# Reshaping a minibinder against an actinomycete lysyl oxidase

A histidine stood out at this site, a polar ring on a strand with valine, leucine and tyrosine side chains nearby. It belonged to the target, a lysyl oxidase from Actinomycetes, where the strands adjoined loops rich in arginine and aspartate.

Target sequence: MRSLPAEDVHVRPADGGLELRFTAALANAGDGPLVLMPDEAGDCPEGQRHASQLVHRDVDGDDSFDPDRDTATRRFPAGCMVFHPDHDHWHFDASAGYALTRPGESRPVSATEKVSFCMRDNRRLEGERWADASEHYGDCERDTVQGVTPGFADIYDADLPGQALKLPDDLEDGVYCLELTADPEGLIRETDDEDNSSVVAVELAGQEASRQSGNDECG

Starting minibinder, 92 residues: MSEAYELLEAIVNAFKAGDPERLLELRRQLLDKYGGNVDAAMAFMDEVAAVYKKLEASGDSELLEGAEDFNMEEMKHIFGQFFKKEVKKRNQ

Modelled complex:
């Protein structure tokens, strides 16, 4: 799983100040689905349940996911899930993390570490590789099992709760680095987990924000 | 033996044998048994899952020997997705 570069980047008034808002996407361009379910194992805070990841066994080693044939799974601990009673489904507690940083600095000017979502096949990825991909995980309200199939992304629009970073009151105008990270606590097992993050360069000027076409300053 | 147990046995044995064509056949047979009624077929899969949970809790089921990679909730999800797709296909 990886976070795609932020889209719909804009500044909005909030709670006596300004916030930077953006659309995020968690994409699966891997060989197997991300699959999560709540269970009764482990320790989680009150109101939460242990999360298990199901990893589908690919007997051929290089086949695409076929739910009619790839039915064998291994179960791994994946942290916690939170039940959302208003929506009657489970969210994965540490789905994403966001940070805004000055170029060349490591300490963010604003960050959030835990944003939770229910995982589903929201939008097919572009490209011929994914043209025949079919939805498999799409009903967070009815299914105990949730996930993202190879060739799909789950999309979190800029207007959703949690899709914001509070801007410090005295923040200088200039270029900043907006980093979005999928699975920031490293709870999900992946065959290739080297690049869970994306970075965009964002120019901030008062209540204006614009995404730059390149991000060379953000490294 | 209950009908739910018999279906669970057939599913797990097909899974252990690595026989996806038999698993597909079992999905079709269950949907046909309920006349294409997805809700009724899934209600029966809930009974199958209840039998599985009882066997898993016992710890001594010969049926579950060699089925460590089997997950009943994922299998139930797979059946449900197949039923939805199959009913749409038949209605075209």
């Amino acid at each position: 799983m990886r976070s795609l570069p932020a889209e719909d980047v804009h500044v909005r008034p909030a709670d006596g100040g300004l916030e930077l808002r953006f659309t995020a996407a968690l994409a699966n361009a891997g060989d197997g689905p991300l699959v999560l379910m709540p269970d009764e194992a482990g320790d989680c805070p009150e109101g939460q349940r242990h999360a298990s990841q199901l990893v589908h066994r690919d007997v051929d080693g290089d086949d695409s996911f076929d739910p009619d044939r790839d039915t064998a799974t291994r179960r791994f601990p994946a942290g916690c899930m939170v039940f959302h009673p208003d929506h009657d489904h489970w969210h994965f507690d540490a789905s994403a993390g966001y940070a805004l940083t000055r170029p060349g600095e490591s300490r963010p000017v604003s960050a959030t570490e835990k944003v939770s979502f229910c995982m589903r096949d929201n939008r097919r990825l572009e490209g011929e590789r994914w043209a025949d991909a079919s939805e498999h995980y799409g009903d967070c309200e009815r299914d105990t099992v949730q996930g993202v199939t190879p060739g799909f992304a789950d999309i979190y629009d800029a207007d959703l709760p949690g899709q914001a970073l509070k801007l410090p009151d005295d923040l200088e105008d200039g270029v900043y680095c907006l980093e979005l990270t999928a699975d920031p606590e490293g709870l999900i097992r992946e065959t290739d987990d080297e690049d869970n993050s994306s970075v965009v360069a964002v120019e901030l000027a008062g209540q204006e924000a614009s995404r730059q076409s390149g991000n060379d300053e953000c490294g | 033996m209950s009908e739910a147990y018999e279906l669970l046995e057939a599913i797990v044995n097909a899974f252990k044998a690595g026989d996806p064509e038999r698993l597909l056949e079992l999905r079709r047979q269950l949907l046909d048994k309920y006349g294409g009624n997805v809700d009724a077929a899934m209600a029966f899969m809930d009974e199958v899952a209840a039998v599985y949970k009882k066997l898993e809790a016992s710890g001594d089921s010969e049926l579950l020997e060699g089925a460590e990679d089997f997950n009943m909730e994922e299998m139930k999800h797979i059946f449900g997705q197949f039923f939805k797709k199959e009913v749409k296909k038949r209605n075209q």

Every structure and every verdict on binding here came from computation, and none was measured.

In the starting model, binder helices 1 and 2 met the target from Asp68 to Ala72. A binder loop made a backbone hydrogen bond with the target strand at Thr73, and helix 4 lay across target His56 and Tyr137. Each variant was built on the best design so far, the baseline, and every substitution was in the binder.

## Variant 1: phenylalanine 15 to isoleucine, glutamate 74 to tyrosine

Phe15, in helix 1, rested on target Thr71 and Ala72, while Glu74, in helix 4, hydrogen-bonded to target His56 and Tyr137. The variant was a better predicted binder and became the baseline.

Ile15 kept the Thr71 contact. Tyr74 preserved both hydrogen bonds and also reached target Val35, Leu54, Thr73 and Val145. Covering that largely nonpolar patch probably helped, although neither substitution was tested alone.

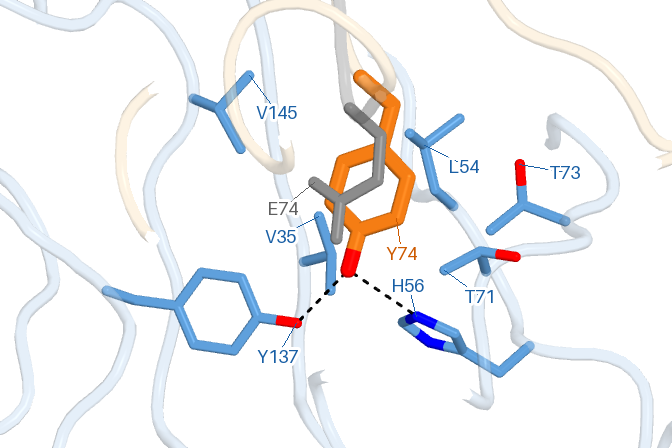
Glutamate 74 (gray) to tyrosine (orange), with target Leu54, His56 and Tyr137 among the residues in blue. Dashes in these pictures mark polar contacts in a single prediction; the discussion ignores those that don't recur across predictions.

## Variant 2: glutamate 68 to histidine, phenylalanine 82 to arginine

The binder's loop residue Glu68 lay against target Arg74, and Phe82, in helix 4, grazed target Asp68. Together the substitutions were predicted to impair binding severely. No reliable complex emerged, so the cause remained unclear, though removing an acid beside an arginine may have contributed.

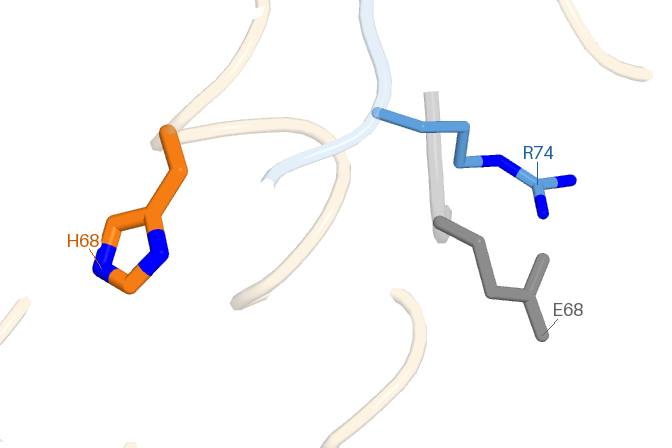
Glutamate 68 to histidine near target Arg74, superimposed on the earlier pose.

## Variant 3: isoleucine 15 to methionine, proline 20 to valine, leucine 24 to valine, glutamate 73 to aspartate

Ile15 touched target Thr71, Pro20 and Leu24 of helix 2 met target Arg69 and Asp68, and Glu73 of helix 4 leaned on target Met37. This was a far poorer predicted binder. It could not be placed with confidence, leaving no contacts from which to assign blame.

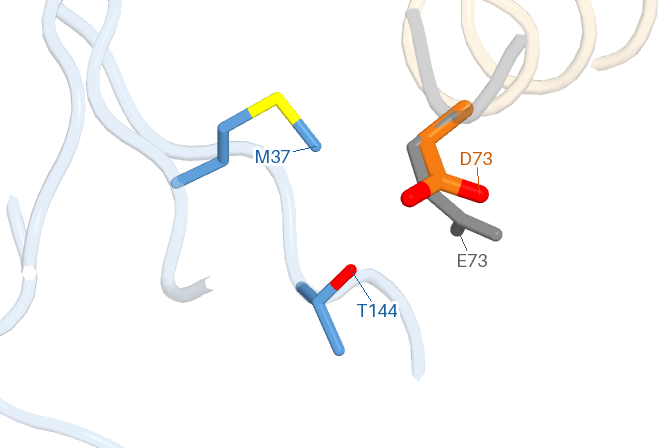
Glutamate 73 to aspartate, with target Met37 and Thr144.

## Variant 4: tyrosine 74 to phenylalanine, isoleucine 78 to threonine

Tyr74 combined ring packing with hydrogen bonds to target His56 and Tyr137, and Ile78, a turn along helix 4, touched target Thr71. The variant was predicted to bind much more weakly.

Phe74 retained the packing but, lacking a hydroxyl, lost both hydrogen bonds, while Thr78 still met Thr71. The missing hydroxyl was the likeliest cause, though contacts from helix 2 also disappeared.

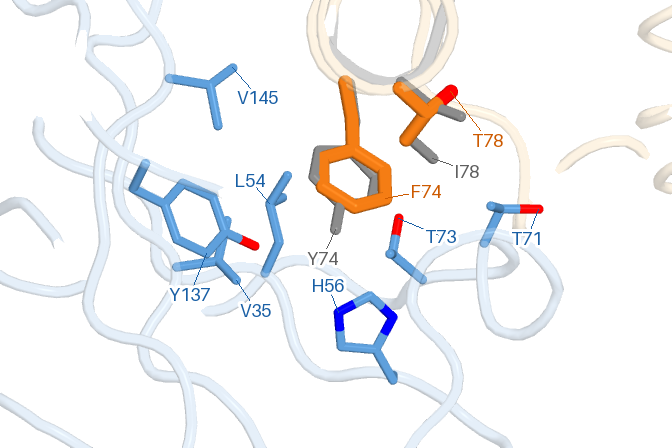
Tyrosine 74 to phenylalanine and isoleucine 78 to threonine, near target His56, Thr71 and Tyr137.

## Variant 5: histidine 77 to tyrosine, lysine 85 to arginine

In helix 4, His77 lay against target Tyr137 and Val145 and hydrogen-bonded to Asp143, while Lys85 formed a salt bridge with target Asp68. The pair was predicted to improve binding and was carried forward.

Tyr77 stayed on Tyr137 and Val145 but released Asp143. Arg85 kept the bridge and added a hydrogen bond to target His136, whose backbone also engaged binder Gln81. Either the larger ring or these new bonds could have supplied the gain.

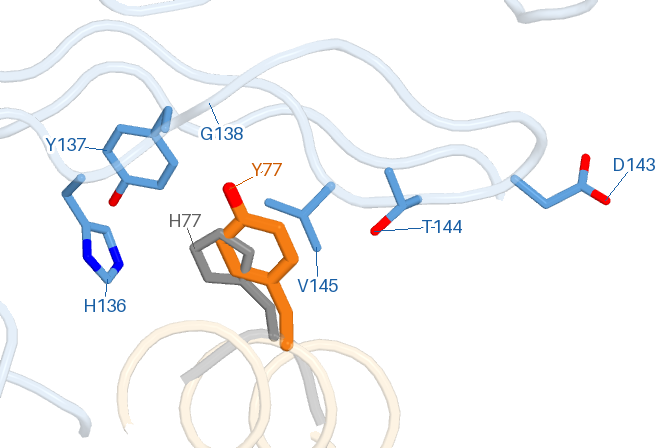
Histidine 77 to tyrosine, beside target Tyr137, Asp143 and Val145.

## Variant 6: aspartate 69 to tryptophan, asparagine 71 to aspartate

In the binder loop, Asp69 made salt bridges to target Arg57 and Arg74 and a backbone hydrogen bond to Thr73. Asn71 touched target Leu54. Predicted to bind more tightly, this variant became the baseline.

Trp69 kept the backbone bond and spread over target His56, Arg57, Ala72, Thr73 and Arg74, while Asp71 gained a salt bridge to target Arg75. Arginines offer broad surfaces to an indole ring, so this packing and the new charge pair plausibly outweighed the lost bridges.

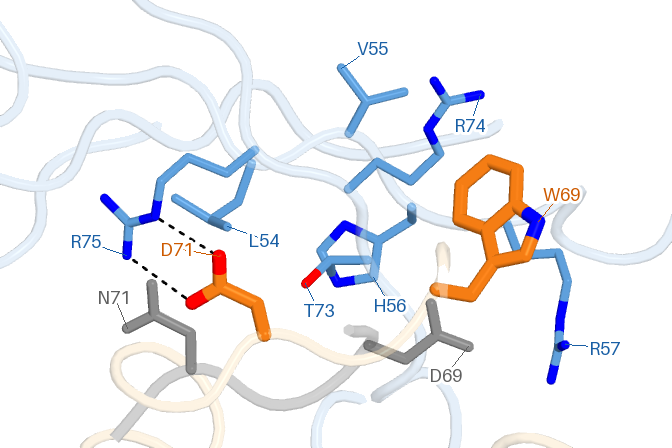
Aspartate 69 to tryptophan and asparagine 71 to aspartate, with target Arg57, Arg74 and Arg75.

## Variant 7: leucine 24 to tyrosine, arginine 27 to leucine

In helix 2, Leu24 now only brushed target Asp68 and Arg69, whereas Arg27 hydrogen-bonded to the Asp68 backbone. The substitutions were predicted to diminish binding sharply, and the model gave no dependable arrangement. A leucine side chain cannot make that bond and tyrosine might have crowded the loop, but both explanations remained guesses.

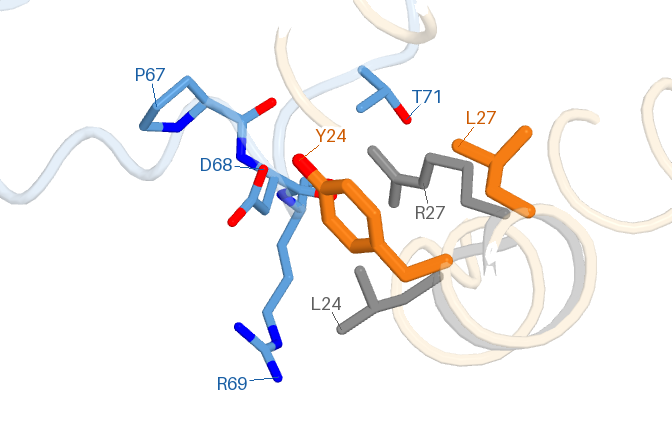
Leucine 24 to tyrosine and arginine 27 to leucine, overlaid on the earlier pose near target Asp68 and Arg69.

## Variant 8: isoleucine 15 to asparagine, glycine 18 to aspartate, tryptophan 69 to glutamate, tyrosine 77 to phenylalanine

Ile15 touched target Ala72 and bonded through its backbone to target Arg57, which the loop residue Gly18 skimmed. Trp69 covered target Arg57 and Arg74, and Tyr77 met target Val145. The result was a poorer predicted binder.

Asp18 and Glu69 formed salt bridges with the target's arginines and Phe77 widened its contacts, but Asn15 nearly disengaged. The added charge pairs apparently did not repay the lost packing.

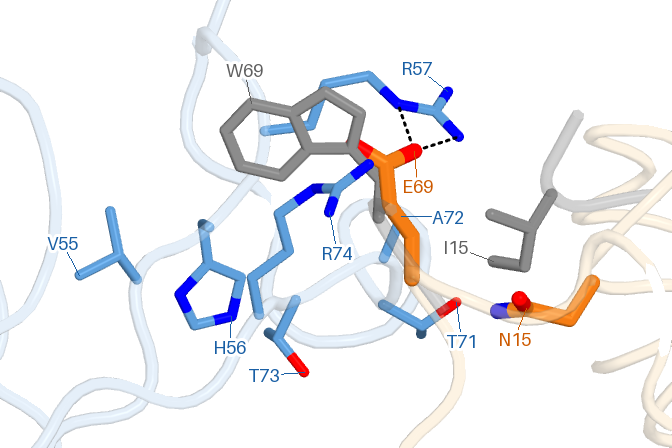
Tryptophan 69 to glutamate and isoleucine 15 to asparagine, with target Arg57, Ala72 and Arg74.

## Variant 9: tryptophan 69 to aspartate, glutamine 81 to histidine

Trp69 spanned target His56, Arg57 and Ala72 through Arg74, while Gln81, in helix 4, had no consistent partner. This pair was predicted to impair binding.

Asp69 recovered its salt bridges and His81 reached target His136, but binder Ile15 lost its hold on target Arg57 and Ala72. The comparison again suggested that an indole suited this surface better than an acid.

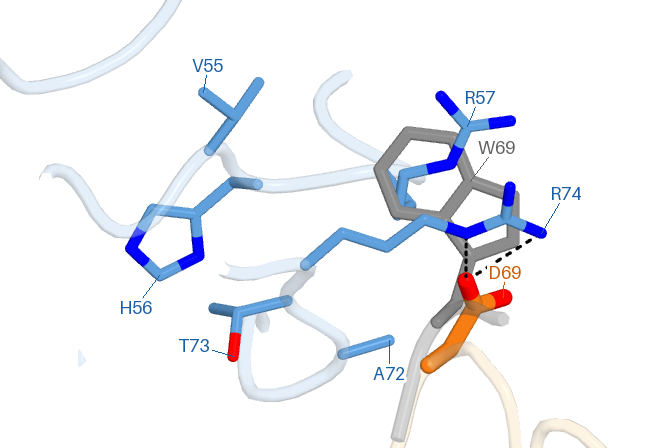
Tryptophan 69 to aspartate, near target Arg57, Thr73 and Arg74.

## Variant 10: glycine 18 to aspartate, proline 20 to lysine, tyrosine 74 to arginine, arginine 85 to methionine

Gly18 lay near target Arg57 and Pro20 against target Arg69. Tyr74 bonded to target His56 beside Leu54, and Arg85 paired with target Asp68. The variant was predicted to bind far more weakly and had no trustworthy placement. A charge in the tyrosine's largely nonpolar seat was one plausible cause, and the removal of a salt bridge another.

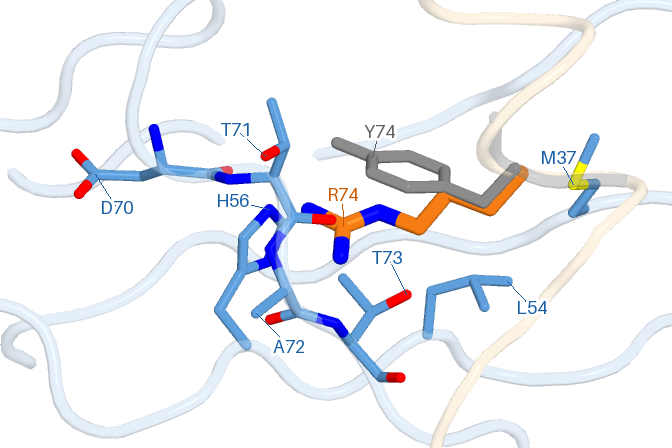
Tyrosine 74 to arginine, superimposed on the earlier pose near target Leu54, His56 and Thr73.

## Variant 11: glutamate 21 to histidine, glutamate 73 to leucine

Glu21, in helix 2, formed a salt bridge with target Arg69, and Glu73 rested on target Met37. Replacing both was predicted to diminish binding greatly.

Leu73 still touched Met37, but His21 found no lasting partner, the binder shifted, and its Asp71 left target Leu54. The lost bridge may have helped hold the binder in position.

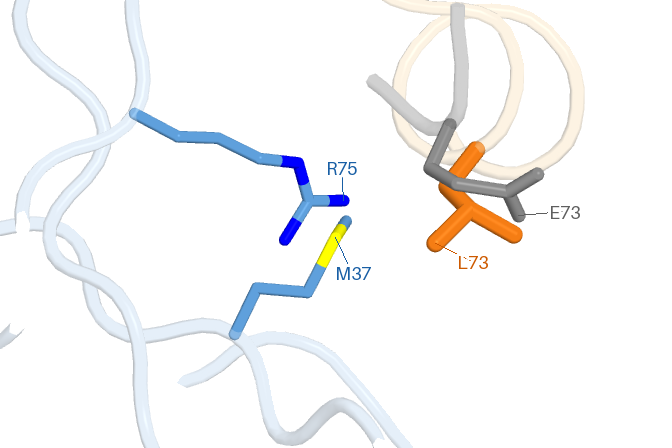
Glutamate 73 to leucine, with target Met37 and Arg75.

## Variant 12: glycine 18 to glutamate, leucine 24 to isoleucine, isoleucine 78 to asparagine, arginine 85 to lysine

Gly18 made only glancing contact with target Arg57, as did Leu24 with target Asp68 and Arg69. Ile78 sat on target Thr71, and Arg85 bridged to Asp68. The combination was predicted to boost binding and replaced variant 6 as the baseline.

Asn78 hydrogen-bonded to the backbone of target Pro67, and Glu18 settled against Arg57 despite the like charge of target Asp58 nearby. Ile24 remained marginal and Lys85 kept the bridge. The new contacts at 78 and 18 seemed the likeliest contributors, though neither was isolated.

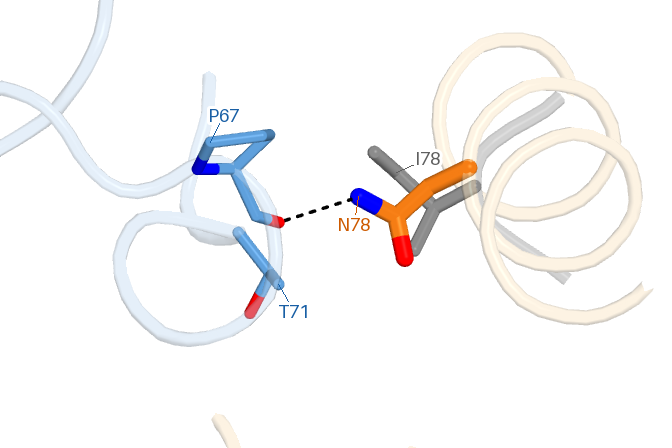
Isoleucine 78 to asparagine, beside target Pro67 and Thr71.

## Variant 13: arginine 27 to tyrosine, methionine 75 to histidine

Arg27 lay along target Asp68 and bonded to its backbone, while Met75, in helix 4, scarcely reached target Thr71. The variant was a poorer predicted binder.

His75 made firmer contact with Thr71, but Tyr27 hardly met the loop, and binder Ile15 lost its packing. As in variant 7, losing the arginine's long hydrogen-bonding side chain probably mattered.

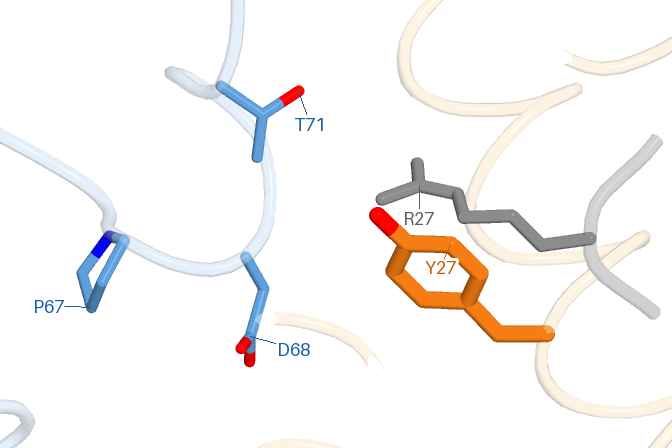
Arginine 27 to tyrosine, with target Pro67, Asp68 and Thr71.

## Variant 14: isoleucine 15 to glutamine, tyrosine 77 to histidine

Ile15 contacted target Thr71 and Ala72, with a backbone bond to Arg57, and Tyr77 rested on target Val145. These substitutions were predicted to impair binding heavily.

Gln15 hydrogen-bonded to Thr71 but lost the Arg57 bond, while His77 still met Val145. As with asparagine earlier, a polar residue at 15 seemed unfavorable, although the smaller ring at 77 could have shared the blame.

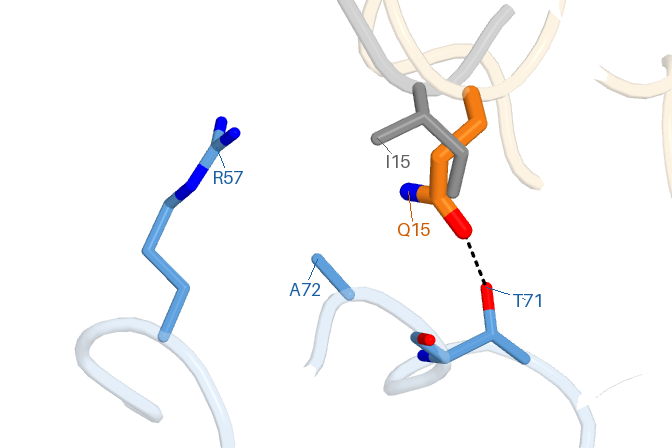
Isoleucine 15 to glutamine, near target Arg57, Thr71 and Ala72.

## Variant 15: glutamate 18 to proline, tyrosine 77 to phenylalanine

Glu18 leaned on target Arg57 near Asp58, and Tyr77 touched target Val145. The variant was predicted to bind more weakly.

Pro18 largely withdrew from Arg57, whereas Phe77 added contacts with target His136 and Tyr137. The lost Arg57 contact, a stiffened loop or the absent hydroxyl might each have been responsible.

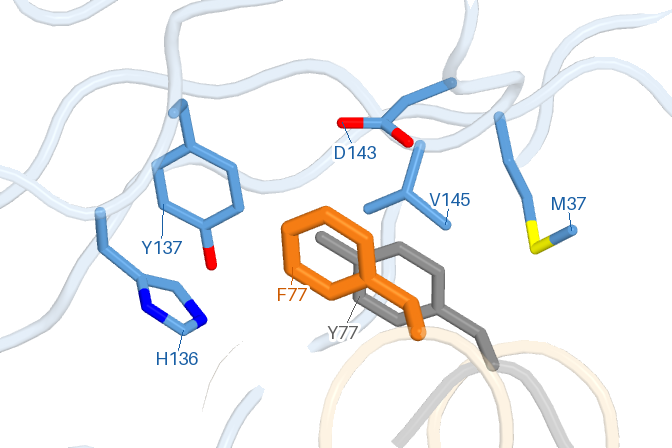
Tyrosine 77 to phenylalanine, with target His136, Tyr137 and Val145.

## Variant 16: tryptophan 69 to glutamate, tyrosine 77 to phenylalanine

Trp69 covered target Arg57 and Ala72 through Arg74, with Tyr77 again on target Val145. The pair was predicted to diminish binding.

Glu69 bridged both arginines and Phe77 broadened its contacts, but binder Ile15 lost target Arg57, Thr71 and Ala72. This echoed variant 9 and suggested that the tryptophan also helped seat helix 1.

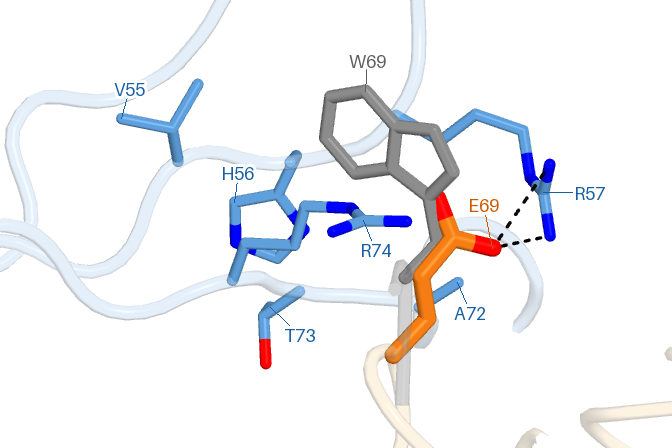
Tryptophan 69 to glutamate, beside target Arg57, Ala72 and Arg74.

## Variant 17: asparagine 78 to aspartate, lysine 85 to glutamate

Asn78 bonded to the backbone of target Pro67, and Lys85 paired with target Asp68. With acids at both positions, the design was a much poorer predicted binder.

Asp78 merely touched target Thr71, and Glu85 had no stable partner. A carboxylate cannot donate a hydrogen bond to a carbonyl, and Asp68 probably repelled the new charges.

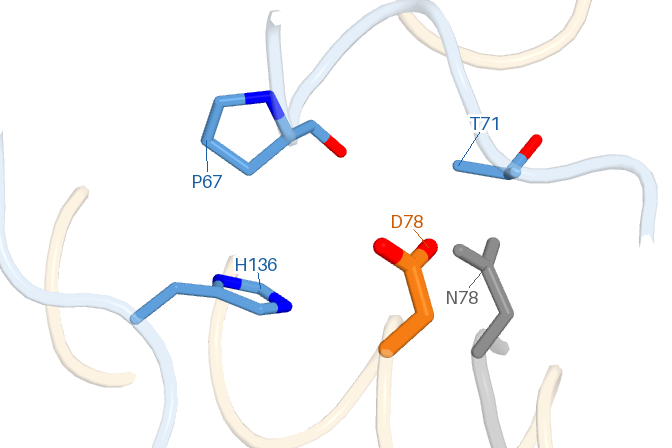
Asparagine 78 to aspartate, with target Pro67, Thr71 and His136.

## Variant 18: alanine 67 to serine, glutamate 73 to aspartate

Ala67, in the binder loop, made no persistent contact, and Glu73 by now only grazed target Met37 and Arg75. Predicted binding was essentially unchanged, so the baseline stood.

Ser67 stayed disengaged, and Asp73 formed a salt bridge with Arg75 to no evident benefit. This tolerance hinted that variant 3 had suffered from its other substitutions, albeit on a different baseline.

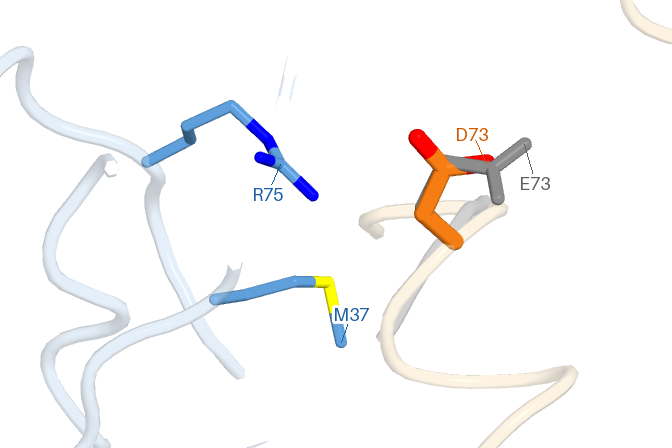
Glutamate 73 to aspartate, near target Met37 and Arg75.

## The final design and what the target favored

Variant 12 was the best overall, a far better predicted binder than the start, with a confidently modelled interface. It differed from the start in carrying Ile15, Glu18, Ile24, Trp69, Asp71, Tyr74, Tyr77 and Asn78.

Final sequence: MSEAYELLEAIVNAIKAEDPERLIELRRQLLDKYGGNVDAAMAFMDEVAAVYKKLEASGDSELLEGAEWFDMEYMKYNFGQFFKKEVKKRNQ

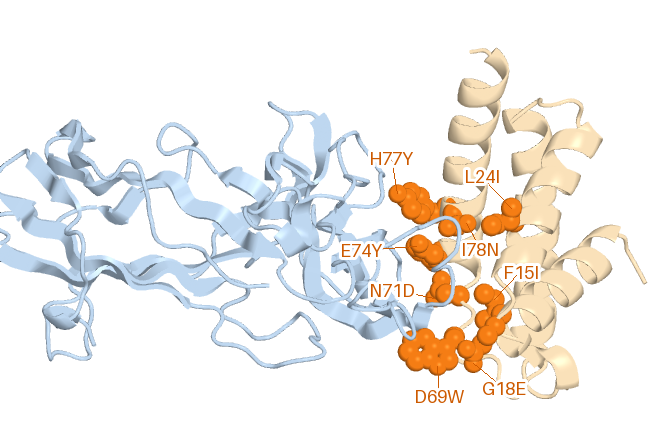
The final complex, with the target pale blue, the binder pale orange and side chains changed from the start as orange spheres.

Because substitutions always came in groups, the preference at each position remained an inference. At the center, the predictions favored aromatic binder residues: Tyr74 over target Leu54 and His56, Tyr77 against target Val145, and Trp69 across target Arg57 and Arg74, its backbone paired with Thr73. Beside them, they favored a nonpolar Ile15 on target Thr71 and Ala72.

Around the edge, the preferred designs offered hydrogen-bond donors at 27 and 78 to the backbone of target Asp68 and Pro67, and a positive residue at 85 to the Asp68 side chain. Acids at 18, 21 and 71 faced target Arg57, Arg69 and Arg75, respectively.

The predictions disfavored variants with polar residues at 15, phenylalanine at 74 or 77, arginine at 74, or acids at 78 and 85. They also ran against an acid in place of Trp69, where broad packing appeared to be worth more than additional salt bridges.